A minibinder for a Spirosoma TonB domain

A phenylalanine sits on a strand of the target, a TonB C-terminal domain-containing protein from Spirosoma, with a leucine and a lysine close by. The binder is a 90-residue miniprotein. Every structure and binding outcome here comes from computation, and none from an experiment.

Target sequence: MLYHYSRLTFSQLYNSTMTPSQSNTGAINPVFPGGALALQRFVDQTKQPVSPPASETVFVEFVVNVDGSVSDYTVLKGAGMEADLEAVRIVSIMPEWTPGTIDGEPARFKFVLPIPFKD

Starting binder: NNKDVENFKLLSVVQEIENGIIKLTIDMTDEDGNPIEVVMTVDKKDEKDMADLFAVINLIELFQEAKEEGDKDDLKFIIKRIQKIGKKYQ

Co-folded model of the target and the binder:
């Protein structure tokens, strides 16, 4: 079921315990306001239907800056022009995140976010 | 379905840190069960390199989620993206 996969994917992006590899760098991930469930809700509520209907996931890479702003949006894997444009739009209107840190200092983090357009 | 993604595996992720140099070694298998090893070495002080490292760590999490969901096309993309980033640091 494409709907089931999409919902679980967002939840797991932010609820997974960070592996020892990231904590060993002294890194703390940036956080979307309200956490992983809020990010999932934001995408679900913001996403508009596309035409023709897409059946794939768009992967968008972006940067969370030291001030919490999001920039440098890049579609890594597309699902058609309308879906790709919609995915970029969703990322471009995100609220400010809590910035991530390395050794207690704010740093720029790259994220890859799957945005499902699957039925 | 889970049968379609059975051969995709994350075998190990090893991180070593010495003198501000981070080495990440990832062992996976592809769709056919063929081994894939990716090694990244980055300097903790290089902001661009660290951003790429965190993208790879994020992609490892996405691999596990796509495997659980049985999403073959996502798994294929994730592996290719990890390999592409890793080539910059081999």
């Amino acid at each position: 079921m494409l709907y089931h996969y999409s919902r679980l994917t967002f939840s797991q992006l932010y609820n997974s315990t960070m592996t020892p590899s990231q904590s060993n760098t002294g890194a703390i991930n940036p956080v979307f306001p309200g956490g992983a469930l809020a990010l999932q809700r934001f995408v679900d509520q913001t996403k508009q239907p596309v035409s023709p209907p897409a059946s794939e996931t768009v992967f968008v890479e972006f940067v969370v800056n030291v001030d919490g702003s999001v920039s440098d949006y890049t579609v890594l894997k597309g699902a058609g022009m309308e879906a790709d444009l919609e995915a970029v739009r969703i990322v471009s209107i995100m609220p400010e995140w809590t910035p991530g840190t390395i050794d207690g200092e704010p740093a720029r983090f790259k994220f890859v976010l799957p945005i499902p357009f699957k039925d | 379905n889970n049968k379609d993604v059975e051969n995709f595996k994350l075998l190990s992720v090893v991180q070593e840190i010495e003198n501000g140099i981070i080495k990440l070694t990832i062992d996976m298998t592809d769709e056919d069960g063929n081994p894939i090893e990716v090694v990244m070495t980055v300097d903790k002080k290089d902001e661009k390199d660290m951003a790429d490292l965190f993208a790879v760590i994020n992609l490892i999490e996405l691999f596990q989620e796509a495997k659980e969901e049985g999403d073959k096309d996502d798994l294929k993309f994730i592996i290719k993206r990890i390999q592409k980033i890793g080539k910059k640091y081999q």

Each design is made from, and compared with, the best one so far, called the parent sequence.

Binder Ala55, in the first helix, rests against target Lys110. Is Ala55 to Ser bad news for predicted binding? No, neither good nor bad, and the parent sequence stays. Serine only grazes target Glu61, Lys110 and Val112. The binder shifts, and its Asp74 loses a salt bridge to target Lys118 at no evident cost.

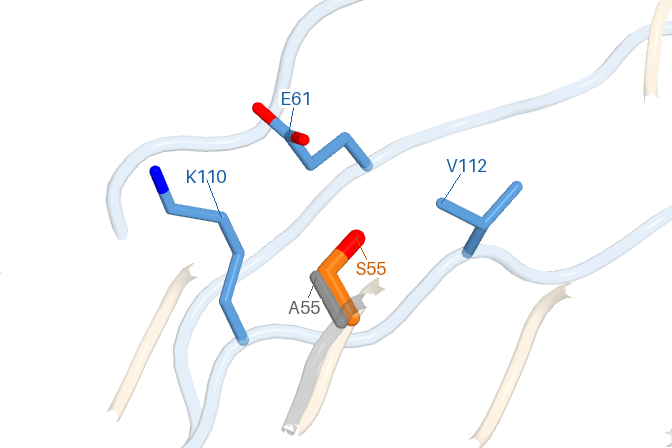
Ala55 to Ser near target Glu61, Lys110 and Val112, with the old side chain gray, the new one orange and target residues blue. Here and below, any dashes link polar atoms that lie close in one sampled model; only those that persist from model to model count as bonds in the text.

Binder Ile17, on the first strand, touches target Asn24. Given Ile17 to Trp, would the modelled binder hold on more firmly? No, about as firmly as before, so isoleucine stays. The larger ring finds only the same partner, and the Asp74 salt bridge again disappears as the binder shifts.

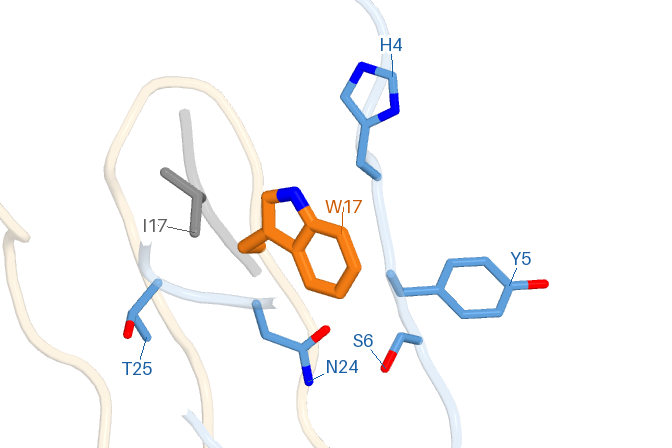
Ile17 to Trp near target Asn24 and Thr25.

Besides forming that bridge, binder Asp74, in the second helix, lies against target Phe59. Does Asp74 to Met bring stronger predicted binding? No, it weakens greatly, and aspartate stays. The binder cannot be placed reliably. Since the bridge has already proved dispensable, the likelier problem is a long, nonpolar side chain at this position.

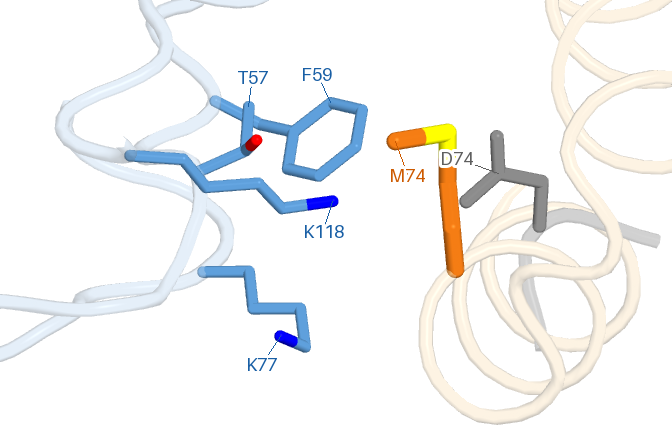
Asp74 to Met near target Thr57, Phe59, Lys77 and Lys118.

Binder Lys44, in a loop, hydrogen-bonds to the backbone of target Thr25, touches Ile102 and pairs with Asp103. Does predicted binding survive Lys44 to His intact? No, it weakens, and lysine stays. The placement becomes uncertain. Histidine, shorter and mostly neutral, probably cannot supply lysine's reach and charge.

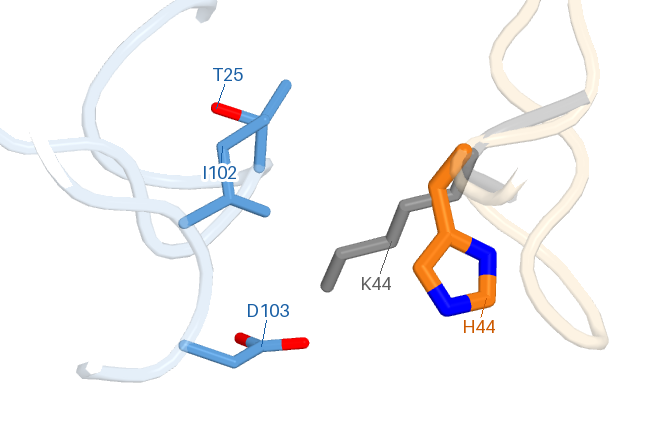
Lys44 to His, laid onto the earlier pose, near target Thr25, Ile102 and Asp103.

Binder Glu65, in the first helix, touches target Gln12, while binder Asp71, in the following loop, pairs with target Lys118. Will Glu65 to Leu with Asp71 to Lys let the modelled binder engage more strongly? Yes, much more strongly, and this becomes the parent sequence. The binder moves, with Leu65 finding no lasting partner and Lys71 just brushing target Thr57 and Pro116. These contacts do not explain the gain, and neither replacement can be credited alone.

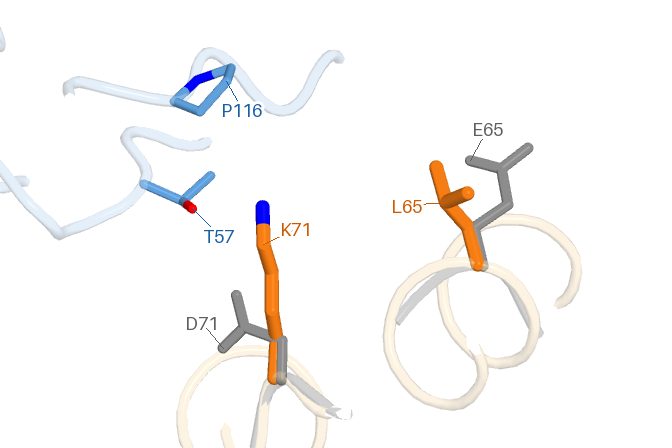
Glu65 to Leu and Asp71 to Lys near target Thr57 and Pro116, with the old binder laid onto the new pose.

Binder Asn58, in the first helix, touches target Val112 and hydrogen-bonds to its backbone. Is Asn58 to Gln bad news for predicted binding? Yes, it is, and asparagine stays. Glutamine keeps the bond and meets target Phe111, but binder Leu59 leaves Val112. The extra carbon may push the helix out of position.

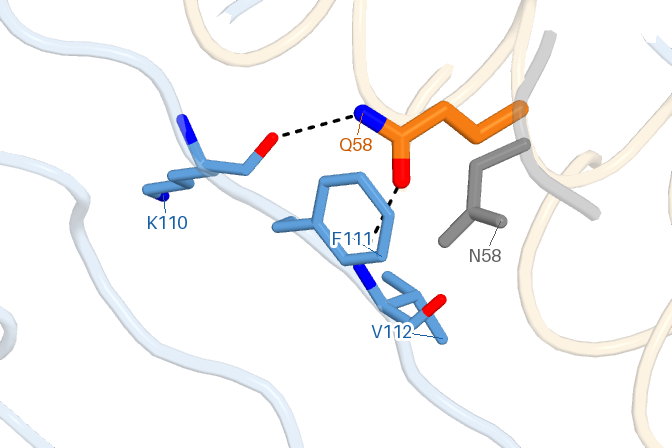
Asn58 to Gln near target Lys110, Phe111 and Val112.

Binder Lys44 still bonds to target Thr25 and Asp103. With Lys44 to Met, would the predicted grip be firmer? No, less firm, and lysine stays. Methionine hardly reaches Asp103 and makes neither bond. As with histidine, the missing positive charge is a likely cause.

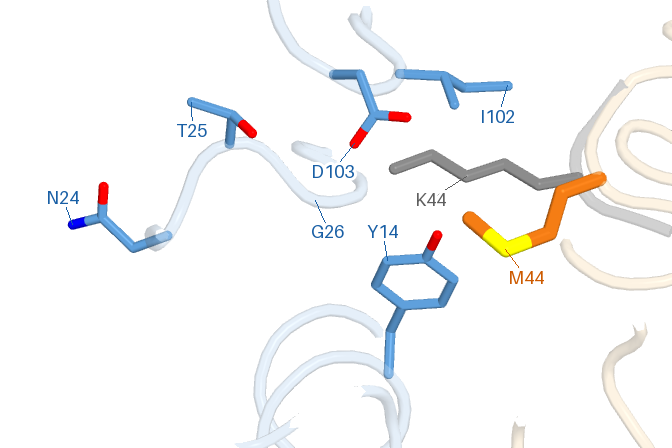
Lys44 to Met near target Thr25, Ile102 and Asp103.

Binder Phe54, in the first helix, lies against target Ala27, Ile102 and Phe109. Does Phe54 to Gly bring stronger predicted binding? Yes, it does, and glycine enters the parent sequence. It only skims target Asn29, Phe109 and Lys110, but the binder resettles: its Gln15 reaches target Thr25, and its Ala51 trades side-chain contact with Lys110 for Phe109. Glycine usually destabilizes helices, so the benefit may be room for a better fit.

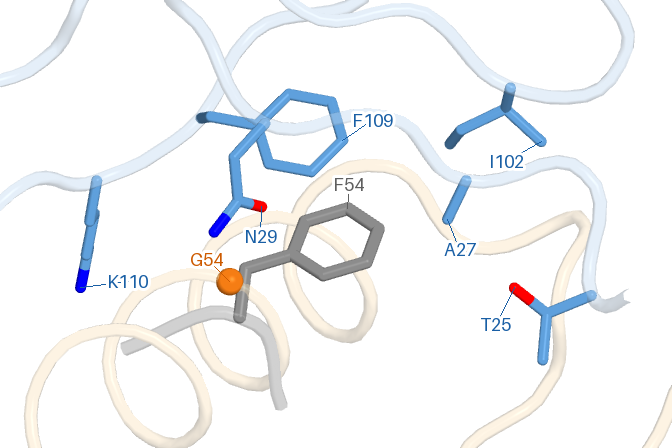
Phe54 to Gly near target Ala27, Ile102 and Phe109.

Binder Glu69, at the end of the first helix, now touches target Tyr3. Binder Phe77, in the second helix, covers target Phe59, Leu76 and Lys77. Does predicted binding survive Glu69 to Asp with Phe77 to Ala? No, it weakens sharply, and both are dropped. Asp69 meets target Tyr5, while Ala77 keeps only Lys77. Lost hydrophobic contact is a plausible cause, though the paired replacements leave this unproven.

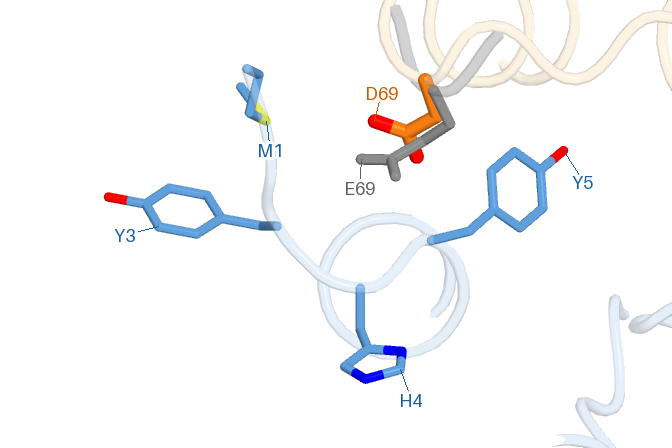
Glu69 to Asp near target Tyr3 and Tyr5, with the old binder laid onto the new pose.

Will Phe77 to Thr alone, over those same three target residues, let the modelled binder engage more strongly? No, far less strongly, so phenylalanine stays. Threonine reaches target Phe59 and Lys77 but misses Leu76. This patch appears to need a broader nonpolar surface.

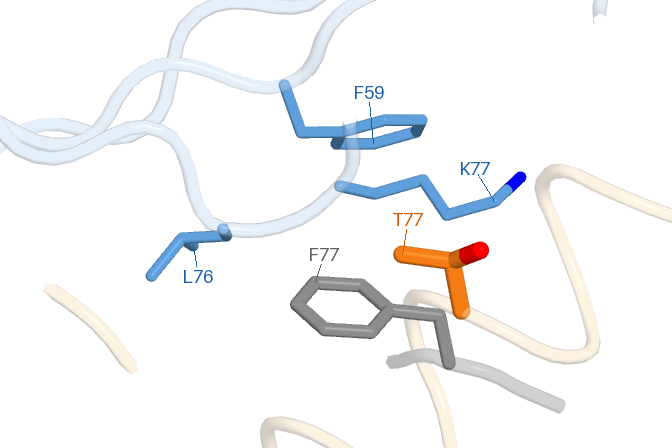
Phe77 to Thr near target Phe59, Leu76 and Lys77.

Binder Ala51, in the first helix, touches target Phe109 and shares a backbone hydrogen bond with Lys110. Binder Asp74 now hydrogen-bonds to target Tyr3 and Thr57 beside Phe59. Is Ala51 to Tyr with Asp74 to Met bad news for predicted binding? Yes, very bad, and neither is kept. No dependable arrangement emerges. Methionine cannot replace those hydrogen bonds and has already done harm alone, so tyrosine cannot be judged.

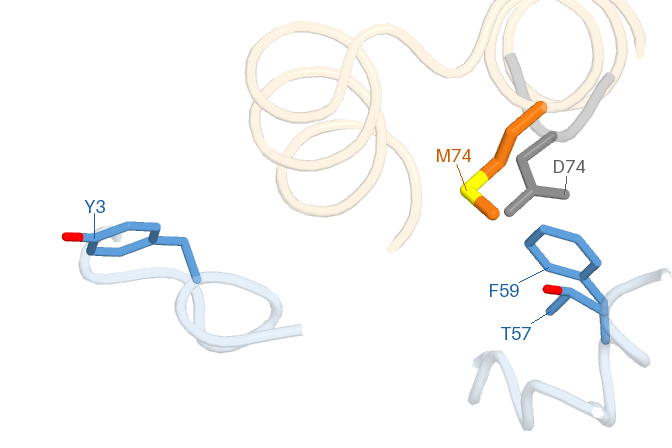
Asp74 to Met near target Tyr3, Thr57 and Phe59.

Binder Val14, on the first strand, scarcely meets target Thr17. Would Val14 to Ile give a firmer predicted hold? No, about the same, and valine stays. Isoleucine brushes target Thr17 and Thr19, probably too lightly for an extra carbon to matter.

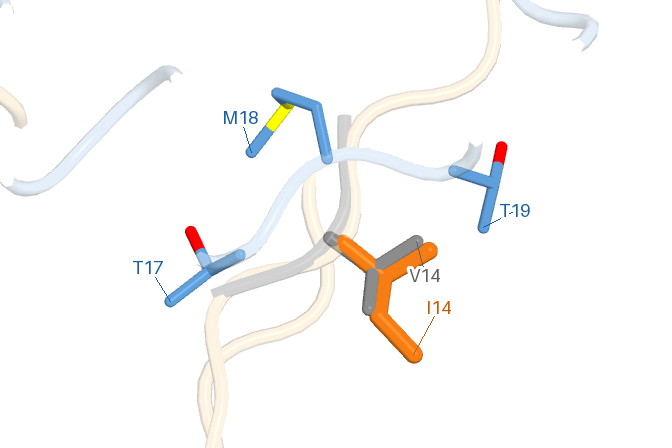
Val14 to Ile near target Thr17, Met18 and Thr19.

Binder Leu59, in the first helix, sits against target Val112. Does Leu59 to Phe bring stronger predicted binding? No, it weakens greatly, and leucine stays. The ring still meets Val112, but the binder shifts, its Leu10 leaving target Leu13 and its Gln15 leaving target Tyr14 and Thr25. The space seems too tight for an aromatic ring.

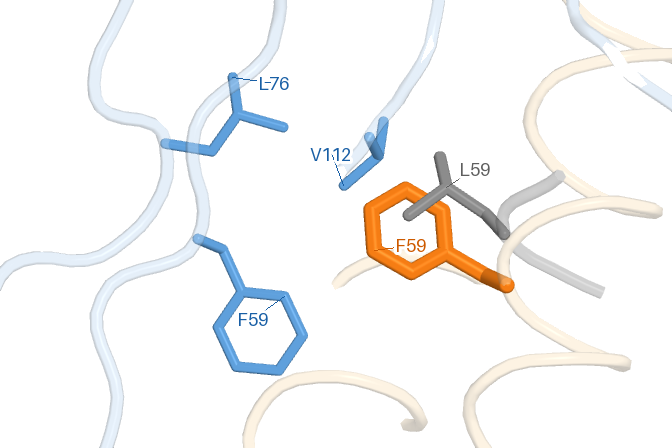
Leu59 to Phe near target Phe59, Leu76 and Val112.

Binder Leu65 now touches target Tyr3, and binder Phe77 still covers target Phe59, Leu76 and Lys77. Does predicted binding survive Leu65 to Phe with Phe77 to Trp? No, it falls steeply, and both are dropped. Phe65 meets target Tyr5 and Ser6, and Trp77 keeps all three partners, but binder Gln15 and Lys44 lose links to target Thr25. Either larger ring might disturb the fit.

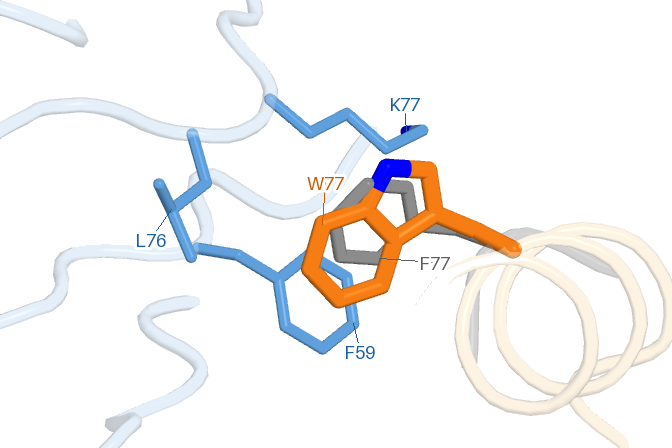
Phe77 to Trp near target Phe59, Leu76 and Lys77.

Binder Gln15, on the first strand, nestles among target Tyr14, Met18 and Thr25. Will Gln15 to Tyr let the modelled binder engage more strongly? No, much less strongly, so glutamine stays. Tyrosine loses all three partners and only grazes target Ser16 as the binder moves. A rigid ring probably cannot fit where the flexible amide does.

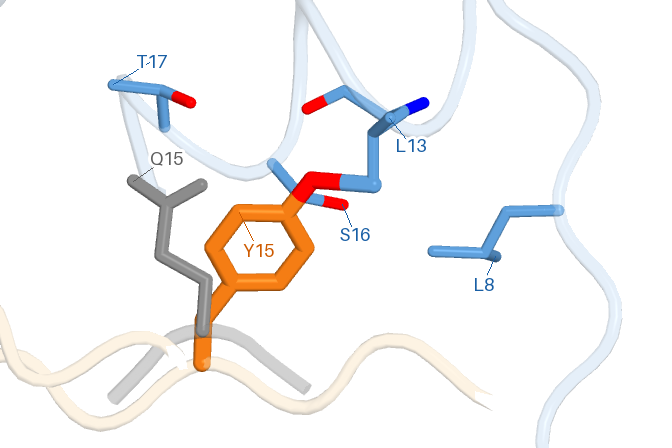
Gln15 to Tyr near target Leu13, Ser16 and Thr17, with the old binder laid onto the new pose.

Binder Glu69 leans on target Tyr3. Is Glu69 to Leu bad news for predicted binding? No, it makes little difference, and glutamate stays. Leucine keeps the contact, suggesting that it does not depend on charge.

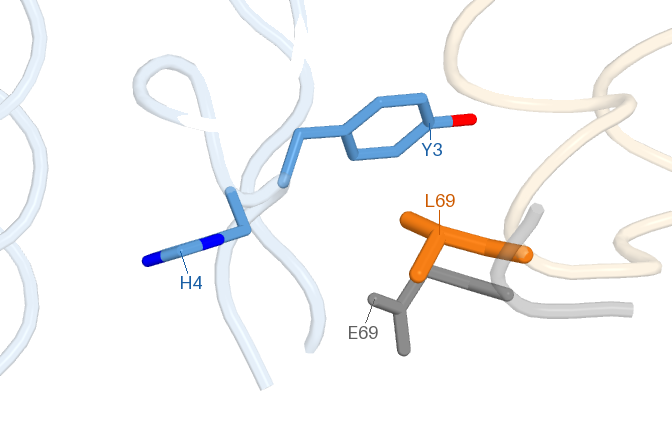
Glu69 to Leu near target Tyr3 and His4.

Binder Asn58 touches target Phe111 and Val112 and bonds to the latter's backbone. With Asn58 to Ser, would the modelled binder hold more firmly? No, less firmly, and asparagine stays. Serine keeps that bond and adds one to target Asn29, but loses Phe111, while binder Gln15 and Lys44 lose links to target Thr25. With longer and shorter side chains both faring worse, asparagine may set the best spacing.

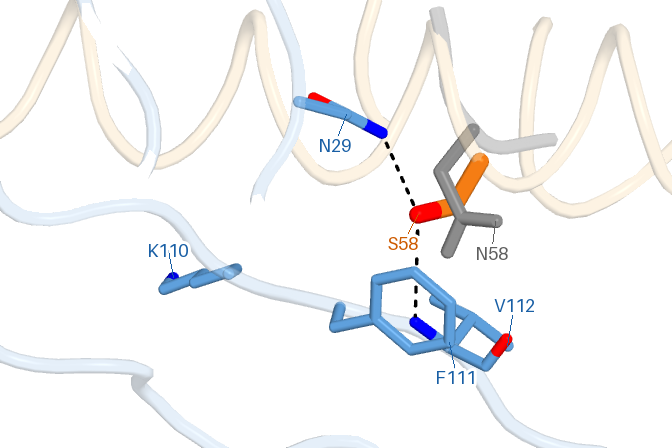
Asn58 to Ser near target Asn29, Phe111 and Val112.

Binder Lys71, in the loop between the helices, now rests on target Tyr3. Does Lys71 to Trp bring stronger predicted binding? No, it weakens greatly, and lysine stays. Tryptophan meets target Lys118 instead, binder Asp74 loses contact with target Thr57, and binder Asp73 comes near target Glu56. Lost contacts and repulsion between those acids may both contribute.

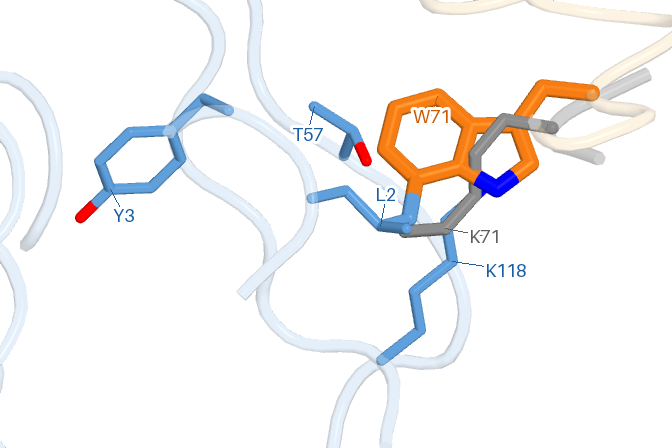
Lys71 to Trp near target Tyr3, Thr57 and Lys118.

Binder Ala51 still touches target Phe109 and bonds to the backbone of Lys110. Does predicted binding survive Ala51 to Met? Yes, and it improves, so methionine is kept. It stretches across target Val63, Arg108 and Lys110, and binder Ala55 regains Lys110. Covering the valine and the carbon chains of two basic residues probably outweighs the contacts lost as the binder shifts.

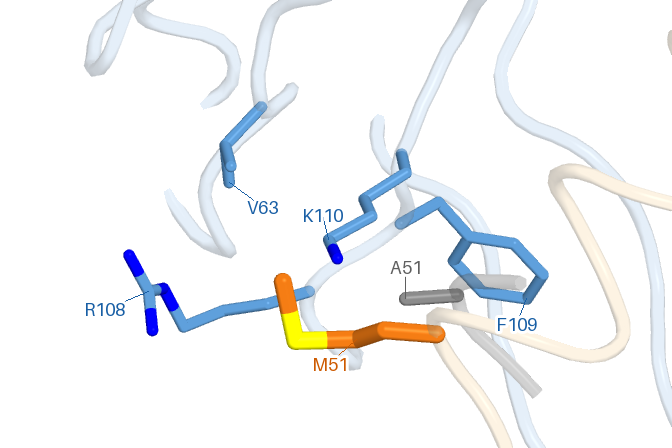
Ala51 to Met near target Val63, Arg108, Phe109 and Lys110.

This design is the best overall, carrying Glu65 to Leu, Asp71 to Lys, Phe54 to Gly and Ala51 to Met. It is predicted to bind far better than the starting binder, with a confidently modelled interface.

Final binder: NNKDVENFKLLSVVQEIENGIIKLTIDMTDEDGNPIEVVMTVDKKDEKDMMDLGAVINLIELFQLAKEEGKKDDLKFIIKRIQKIGKKYQ

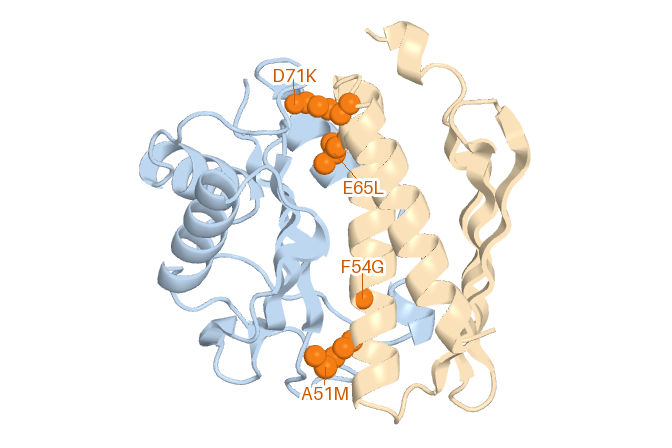
The final complex, with the target pale blue, the binder pale orange and the changed side chains as orange spheres.

Along the target strand from Phe109 to Val112, the predictions favor a close-fitting binder helix: flexible, nonpolar Met51, minimal bulk at 54, Asn58 bonding to the target backbone, and Leu59 against Val112. They favor binder Phe77 over target Phe59 and Leu76, with Asp74 hydrogen-bonding to target Tyr3 and Thr57. Binder Leu65 and Lys71, favored as a pair, also end up against Tyr3. Around target Thr25, they favor binder Gln15 and a positive Lys44 that reaches target Asp103.

The replacements tried at binder positions 14, 17, 55 and 69 change little. The predictions argue against aromatic rings at 15, 59 and 71, a small side chain at 77, methionine at 74, a longer or shorter side chain at 58, and losing the charge at 44.